Student: A tryptophan on a helix stands out at this site on a YciI family protein from Burkholderiaceae. The binder is an antibody Fv, numbered sequentially along its heavy and light chains.

Target: MEKKYFIFRGIDYAGSKWMREQLLPEHRIYVRKSGAVKMVHGGPLYDEAEEAIGSCLILEADSSADVGKWLSAEPFFHAGLFAITSVDCWGWTYGR

Starting design: VH: EVKLEESGGGLVQPGGSMKLSCAASGFTISNRKMDWVRQSPEKGLEWVAEIGYKGLNYAIHYAESVKGRFTVSRDDSKSSVYLQMNSLRAEDTGIYYCSGFLGGYWGQGTLVTVSA VL: QVVLTQSPGIMSASPGEKVTITCSASSSLSYVYWFQQKPGTSPKLWIYSSSKLFSGVPARFRGSGSGTSYSLTISRMEAEDAATYYCQQNRKYPTTFGGGTKLEIK

Co-folded model of the target and the binder:
Amino acid sequence: MEKKYFIFRGIDYAGSKWMREQLLPEHRIYVRKSGAVKMVHGGPLYDEAEEAIGSCLILEADSSADVGKWLSAEPFFHAGLFAITSVDCWGWTYGR
Amino acid sequence: EVKLEESGGGLVQPGGSMKLSCAASGFTISNRKMDWVRQSPEKGLEWVAEIGYKGLNYAIHYAESVKGRFTVSRDDSKSSVYLQMNSLRAEDTGIYYCSGFLGGYWGQGTLVTVSA
Amino acid sequence: QVVLTQSPGIMSASPGEKVTITCSASSSLSYVYWFQQKPGTSPKLWIYSSSKLFSGVPARFRGSGSGTSYSLTISRMEAEDAATYYCQQNRKYPTTFGGGTKLEIK
Repeated sequence: MEKKYFIFRGIDYAGSKWMREQLLPEHRIYVRKSGAVKMVHGGPLYDEAEEAIGSCLILEADSSADVGKWLSAEPFFHAGLFAITSVDCWGWTYGR
Repeated sequence: EVKLEESGGGLVQPGGSMKLSCAASGFTISNRKMDWVRQSPEKGLEWVAEIGYKGLNYAIHYAESVKGRFTVSRDDSKSSVYLQMNSLRAEDTGIYYCSGFLGGYWGQGTLVTVSA
Repeated sequence: QVVLTQSPGIMSASPGEKVTITCSASSSLSYVYWFQQKPGTSPKLWIYSSSKLFSGVPARFRGSGSGTSYSLTISRMEAEDAATYYCQQNRKYPTTFGGGTKLEIK
């Protein structure tokens, strides 16, 4: 019954900047939709040269299964942008 | 260097079977959707099949023209994708490419000729 | 399914001529891709997001369009641009390609 939080982290394949550029408008629309999964925070990950190399999202959902379903339709994830991904159940203790 | 290489093409009679392979090197395909696309003089480029990766629950899509006759599969431990083609018809003749990265990379293609 | 109709099917151009190839979609799309293919080789991604040049593509190429109407333009034809050009959409299943435009050098 109580909502849970999940942290999604994805690291792009090398040479995939063009894919990120192409999909970004659809990604922005998708992550702002209301539904069973809500993105409460999100943004790109950067390397030391300040180049975007991935994404990090904080997601509110009932279960990890709901997050997995949501990710399967998310434009970046669906296209296979990320070489490495993780989803962790996350405790939001500060900054609420 | 990223490389896709198809193999397994050749001459086959109508009604026959053939299995195509696509081997990837220079990158990991385990988080990548992969596609088969064929080309013939009559129809040009024609998408055939897509296979999703683990994060997409390995979802598969087929062109209507091949549904029920072709089966796409993958073996991520071998960085390979396969196309099993059964009940082949003359109109299946063409060059078969594997493709990834939304068409950013293509193999060289393998020729399939279906002729009596 | 979304049908992509390319025009012309075949054309010739002299060096230095402006070339325009069109791609018409049977329903509205967010964007299309363009591929270049030379005989004996596989297609190469040429233009993505309707208008952005893929890595290594000469600046004389331009893509434009939205909705159901898209075009590829070469500002000044060069001999190396002789190839077949395909538009493609992968926004709606099934993925579809245009019929191709064969561009020849005079």

How does the antibody meet that tryptophan?

Tutor: Light Leu45, Tyr48 and Phe54 and heavy Leu102 gather around it, at target Trp18. The light chain also reaches target Glu21, Gln22 and Glu26, while the heavy chain covers target Tyr13, Met19 and much of the stretch from Phe77 to Ala83. The structures here are models, so every effect on binding is a prediction rather than a measurement. Each mutant is compared with the reference, the best design up to that point.

Student: What does heavy Asn31 to Tyr do in CDR-H1?

Tutor: Predicted binding is reduced. Asn31 lies against target Tyr13 and Ala83, hydrogen bonds through its backbone to Tyr13, and bonds to the target backbone at Phe82 and Ala83. The mutant cannot be placed reliably, so its contacts are unknown, though the ring may be too bulky here.

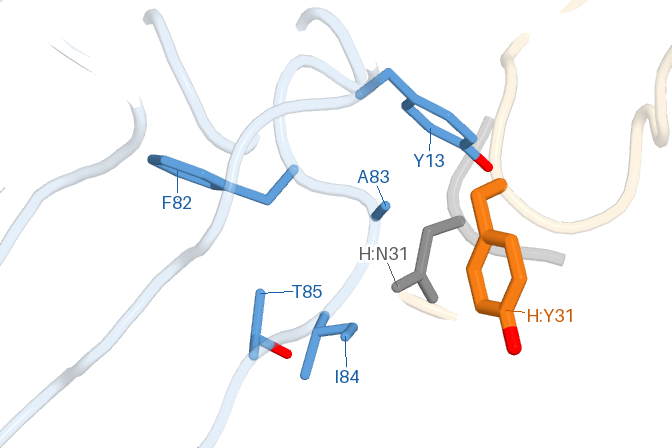
Heavy Asn31 to Tyr near target Tyr13, Phe82 and Ala83, with the old side chain gray, the new one orange and target residues blue. Throughout, dashed lines are the polar contacts of just the one model drawn; the text goes by what most predictions agree on, which may be fewer bonds.

Student: And heavy Asn31 to Met?

Tutor: Predicted binding is essentially unchanged. Methionine loses the hydrogen bonds but still touches target Tyr13 and Ala83, and it reaches Thr85. Its flexible, nonpolar chain plausibly makes up the difference. The reference keeps Asn31.

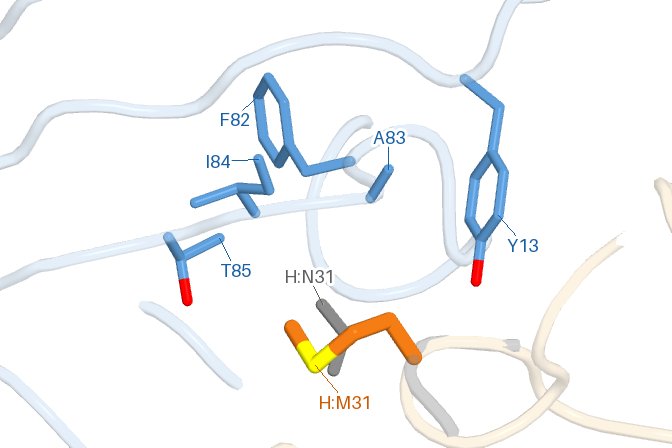
Heavy Asn31 to Met beside target Tyr13, Ala83 and Thr85.

Student: How does light Tyr33 to Ile, in CDR-L1, fare?

Tutor: Computed binding goes up sharply, and this mutant becomes the reference. Tyrosine both touches and hydrogen bonds to target Gln22, whereas isoleucine only touches it. Light Tyr31 also loses its hydrogen bond to target Glu26. Those losses do not explain the gain, but a more compact side chain may let the light chain sit more comfortably against the helix.

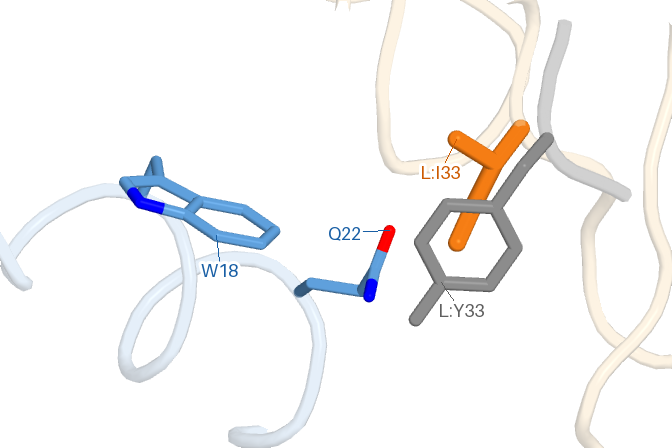
Light Tyr33 to Ile with target Trp18 and Gln22.

Student: What about light Tyr31 to Thr, in the same loop?

Tutor: That is computed to be unfavorable. The ring rests against target Gln22, and threonine offers a hydrogen bond instead. Light Tyr48 and Ser49 lose their packing with Gln22, although light Tyr48 gains contact with target Glu21, and heavy Leu102 with target Trp18 and Leu23. I infer that covering Gln22 is worth more than these replacements.

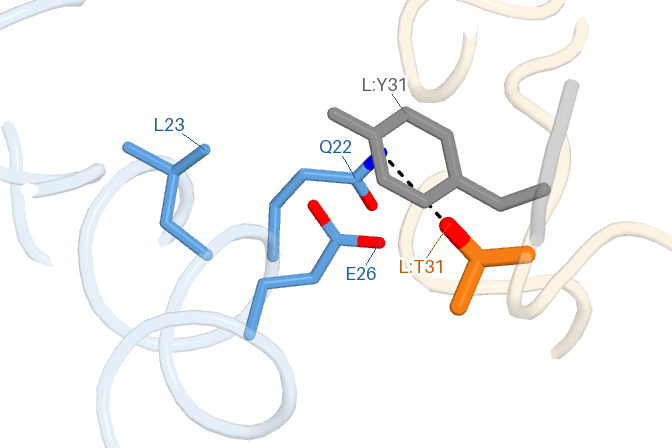
Light Tyr31 to Thr near target Gln22, Leu23 and Glu26.

Student: In CDR-H3, what happens with heavy Phe101 to Leu?

Tutor: Computed binding holds about level. Phenylalanine touches target Tyr13 and Met19, and leucine retains only Met19. A smaller hydrophobic side chain seems adequate, but the reference stays as it is.

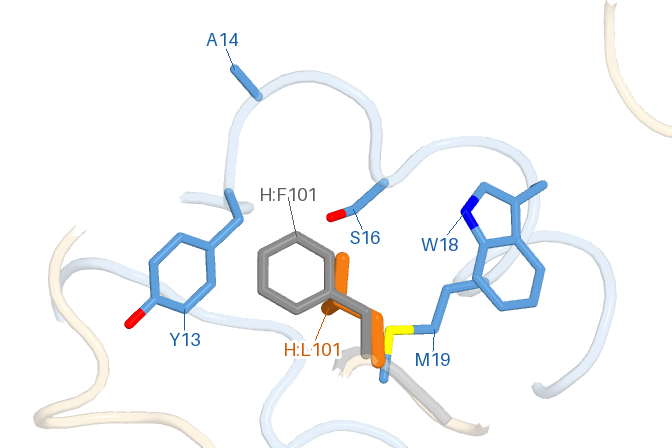
Heavy Phe101 to Leu among target Tyr13, Trp18 and Met19.

Student: And light Tyr48 to Pro, in the framework?

Tutor: It is predicted to diminish binding severely. Tyr48 lies against target Trp18 and Gln22 and hydrogen bonds to Glu21. The mutant has no trustworthy modeled arrangement. Proline lacks both the aromatic ring and the hydroxyl, and it may also distort the backbone leading into CDR-L2.

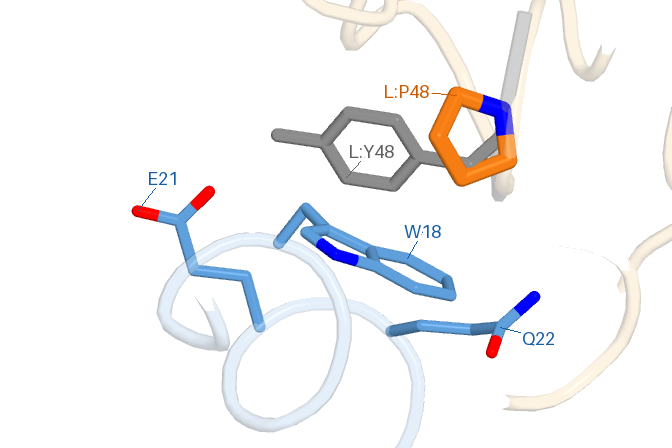
Light Tyr48 to Pro with target Trp18, Glu21 and Gln22.

Student: What comes of heavy Tyr53 to Trp in CDR-H2?

Tutor: Computed binding goes down. Tyrosine contacts target Phe77 and Gly80 and hydrogen bonds to the Phe77 backbone. Tryptophan keeps only the contact with Phe77, while heavy Arg32 picks up packing with Gly80. The tyrosine hydroxyl probably reaches the backbone in a way the larger ring cannot.

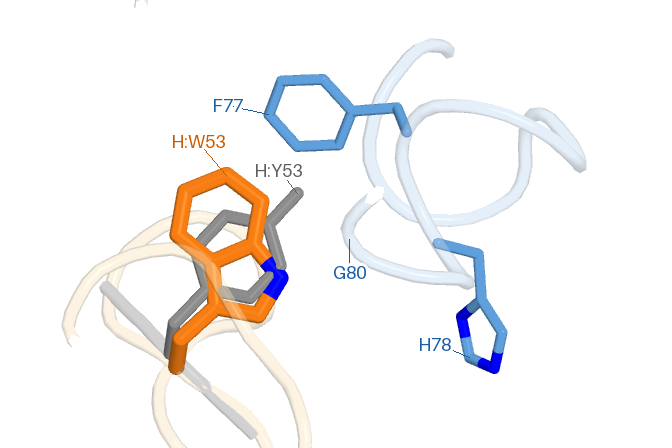
Heavy Tyr53 to Trp beside target Phe77, His78 and Gly80.

Student: How about heavy Arg32 to Met in CDR-H1?

Tutor: Predicted binding is improved, making this the new reference. Arginine lies against target Tyr13 and hydrogen bonds to Ser16 and the Gly80 backbone. Methionine keeps just the Tyr13 contact. Pulling a charge away from water is costly, and those bonds may not repay it, whereas methionine covers the ring without that cost.

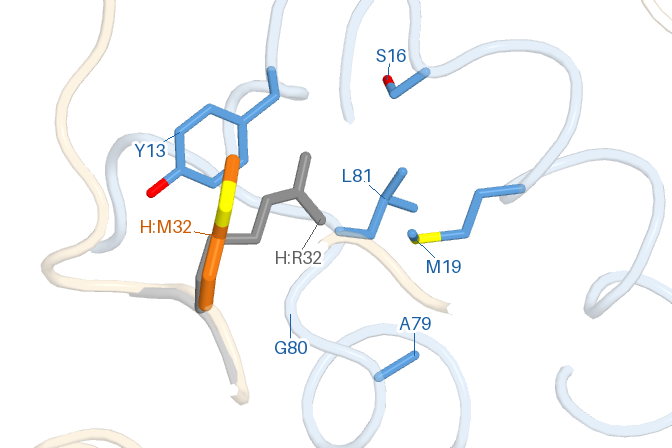
Heavy Arg32 to Met with target Tyr13, Ser16 and Gly80.

Student: What does light Ser49 to Ile do in CDR-L2?

Tutor: It is computed to be strongly unfavorable. Serine sits against target Gln22 and bonds to it through its own backbone. Isoleucine touches Glu21 and Gln22, but that bond disappears, and light Tyr48 loses contact with Gln22. The branched side chain likely crowds the helix.

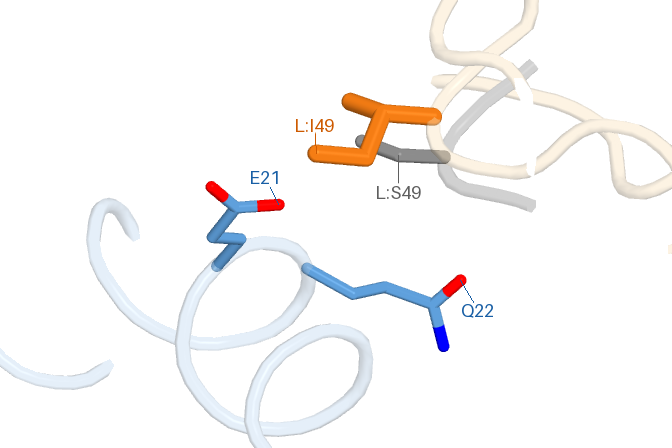
Light Ser49 to Ile near target Glu21 and Gln22.

Student: And heavy Phe101 to Leu again, now that heavy Met32 is present?

Tutor: This time it is predicted to boost binding, and it joins the reference. Here phenylalanine touches target Tyr13, Ser16, Trp18 and Met19, while leucine keeps both Tyr13 and Met19. Heavy Tyr105 gains a hydrogen bond to the backbone of target Ala14, and light Ser49 loses its packing with target Gln22. Heavy positions 32 and 101 both meet Tyr13, so methionine may let leucine settle better than arginine does. A neutral mutation can deserve another look once a neighbor changes.

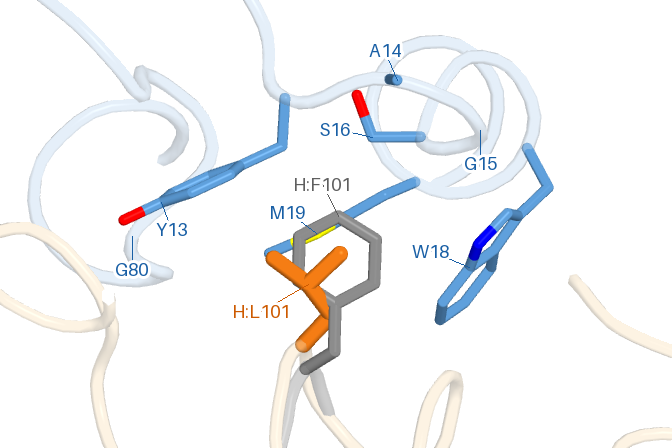
Heavy Phe101 to Leu among target Tyr13, Ala14, Ser16, Trp18 and Met19.

Student: What is the effect of heavy Asn31 to Asp?

Tutor: Predicted binding is greatly reduced. Aspartate keeps contact with target Ala83, but loses Tyr13 entirely, along with the bond to the Ala83 backbone. Since methionine is tolerated without hydrogen bonds, their loss alone is an unlikely cause. More plausibly, a negative charge is repelled by backbone carbonyls, and the lost Tyr13 contact adds to the cost.

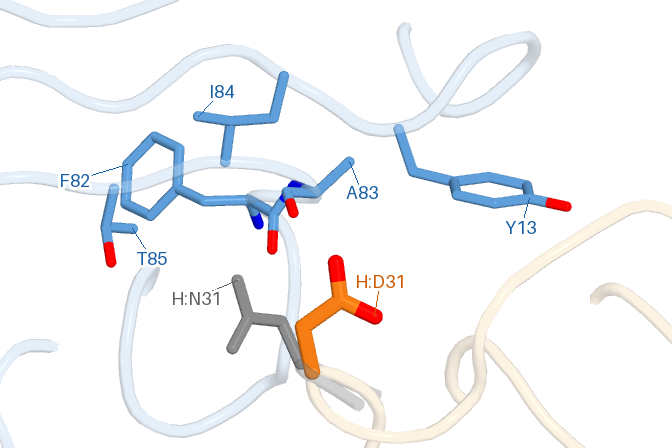
Heavy Asn31 to Asp with target Tyr13, Phe82 and Ala83.

Student: And light Phe54 to Met in CDR-L2?

Tutor: The prediction shows no real change in binding. Either side chain rests against target Trp18, suggesting that this spot needs hydrophobic cover but not necessarily a ring. Phe54 stays.

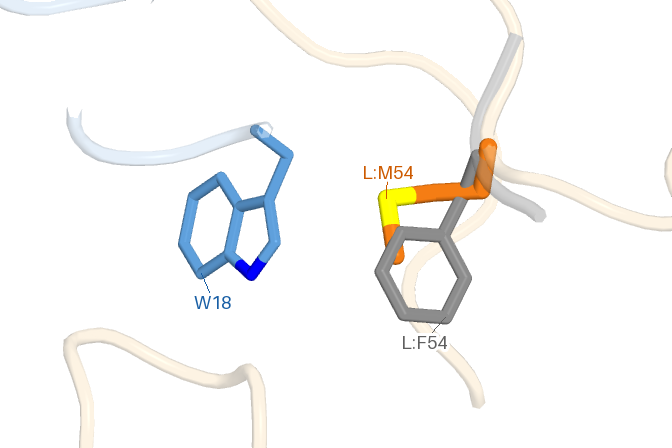
Light Phe54 to Met beside target Trp18.

Student: How does heavy Thr28 to Asp, in CDR-H1, turn out?

Tutor: Predicted binding is about the same. The hydrogen bond to target Tyr13 comes from this residue's backbone and survives the swap, which probably explains why aspartate is tolerated here. The reference keeps Thr28.

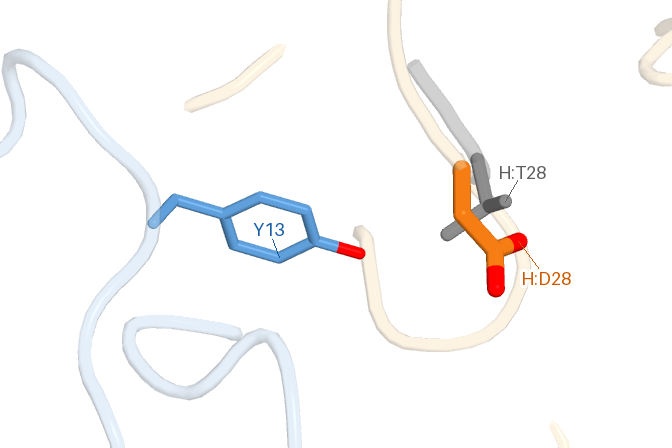
Heavy Thr28 to Asp near target Tyr13.

Student: What about light Ser49 to Ala?

Tutor: That is computed to be neutral and is not carried forward. Alanine preserves the backbone bond to target Gln22 and adds packing there, while heavy Lys33 gains contact with target His78. Taken with the isoleucine result, this suggests that small size matters more than the hydroxyl.

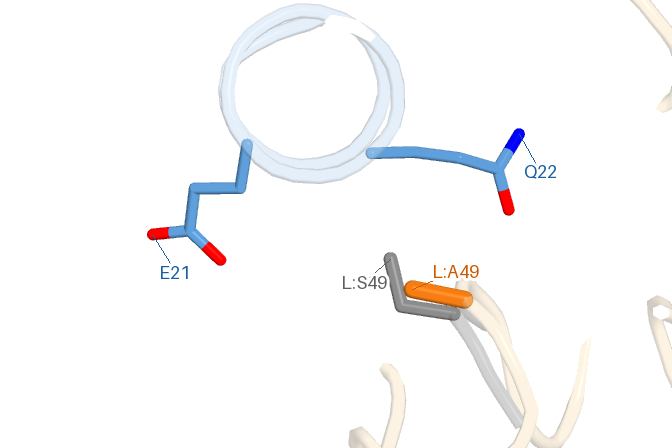
Light Ser49 to Ala with target Glu21 and Gln22.

Student: And heavy Lys33 to Pro in CDR-H1?

Tutor: Computed binding hardly moves, so Lys33 stays. Lysine touches target Ala79, and proline touches both Ala79 and Gly80. Heavy Leu102 gains contact with Ala79, but heavy Tyr53 loses Gly80 and heavy Tyr105 loses its bond to target Ala14. The gains and losses appear to cancel.

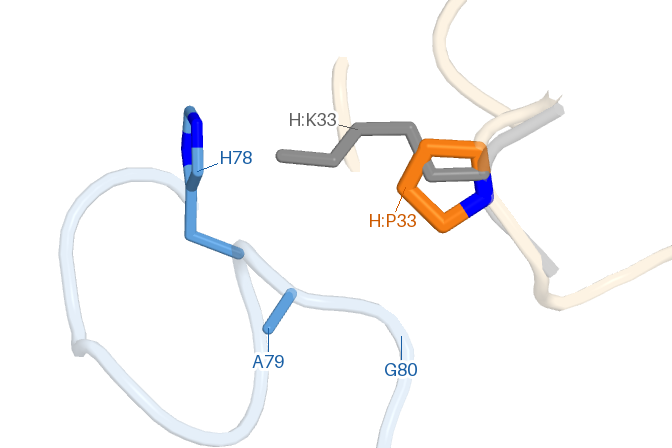
Heavy Lys33 to Pro beside target His78, Ala79 and Gly80.

Student: Which design is best overall?

Tutor: The one combining light Tyr33 to Ile, heavy Arg32 to Met and heavy Phe101 to Leu. Its predicted binding is greatly improved over the start, and its interface is modeled with confidence.

Final design: VH: EVKLEESGGGLVQPGGSMKLSCAASGFTISNMKMDWVRQSPEKGLEWVAEIGYKGLNYAIHYAESVKGRFTVSRDDSKSSVYLQMNSLRAEDTGIYYCSGLLGGYWGQGTLVTVSA VL: QVVLTQSPGIMSASPGEKVTITCSASSSLSYVIWFQQKPGTSPKLWIYSSSKLFSGVPARFRGSGSGTSYSLTISRMEAEDAATYYCQQNRKYPTTFGGGTKLEIK

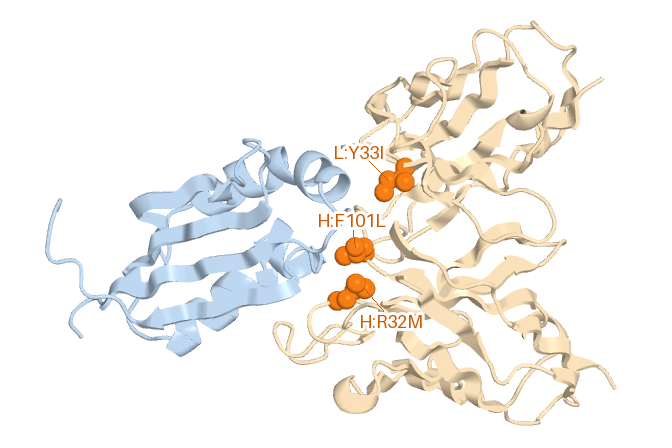
The whole final complex, with the target pale blue, the binder pale orange and the side chains that differ from the start as orange spheres.

Student: So what does this target want from a binder?

Tutor: The predictions favor uncharged, medium-sized hydrophobic side chains at heavy 32 and 101 around target Tyr13 and Met19, with Asn or Met at heavy 31. At target Gln22, they favor Ile at light 33, Tyr at light 31 and a small residue at light 49. Target Trp18 suits hydrophobic cover from light Tyr48 and from Phe or Met at light 54, and heavy Tyr53 suits the backbone at target Phe77. Light Arg91 retains a salt bridge to target Glu26, though no mutant tests its value.

They disfavor Asp or Tyr at heavy 31, Trp at heavy 53, Thr at light 31, Pro at light 48 and branched bulk at light 49. Overall, they favor side chains that fit without crowding, even at the price of some hydrogen bonds.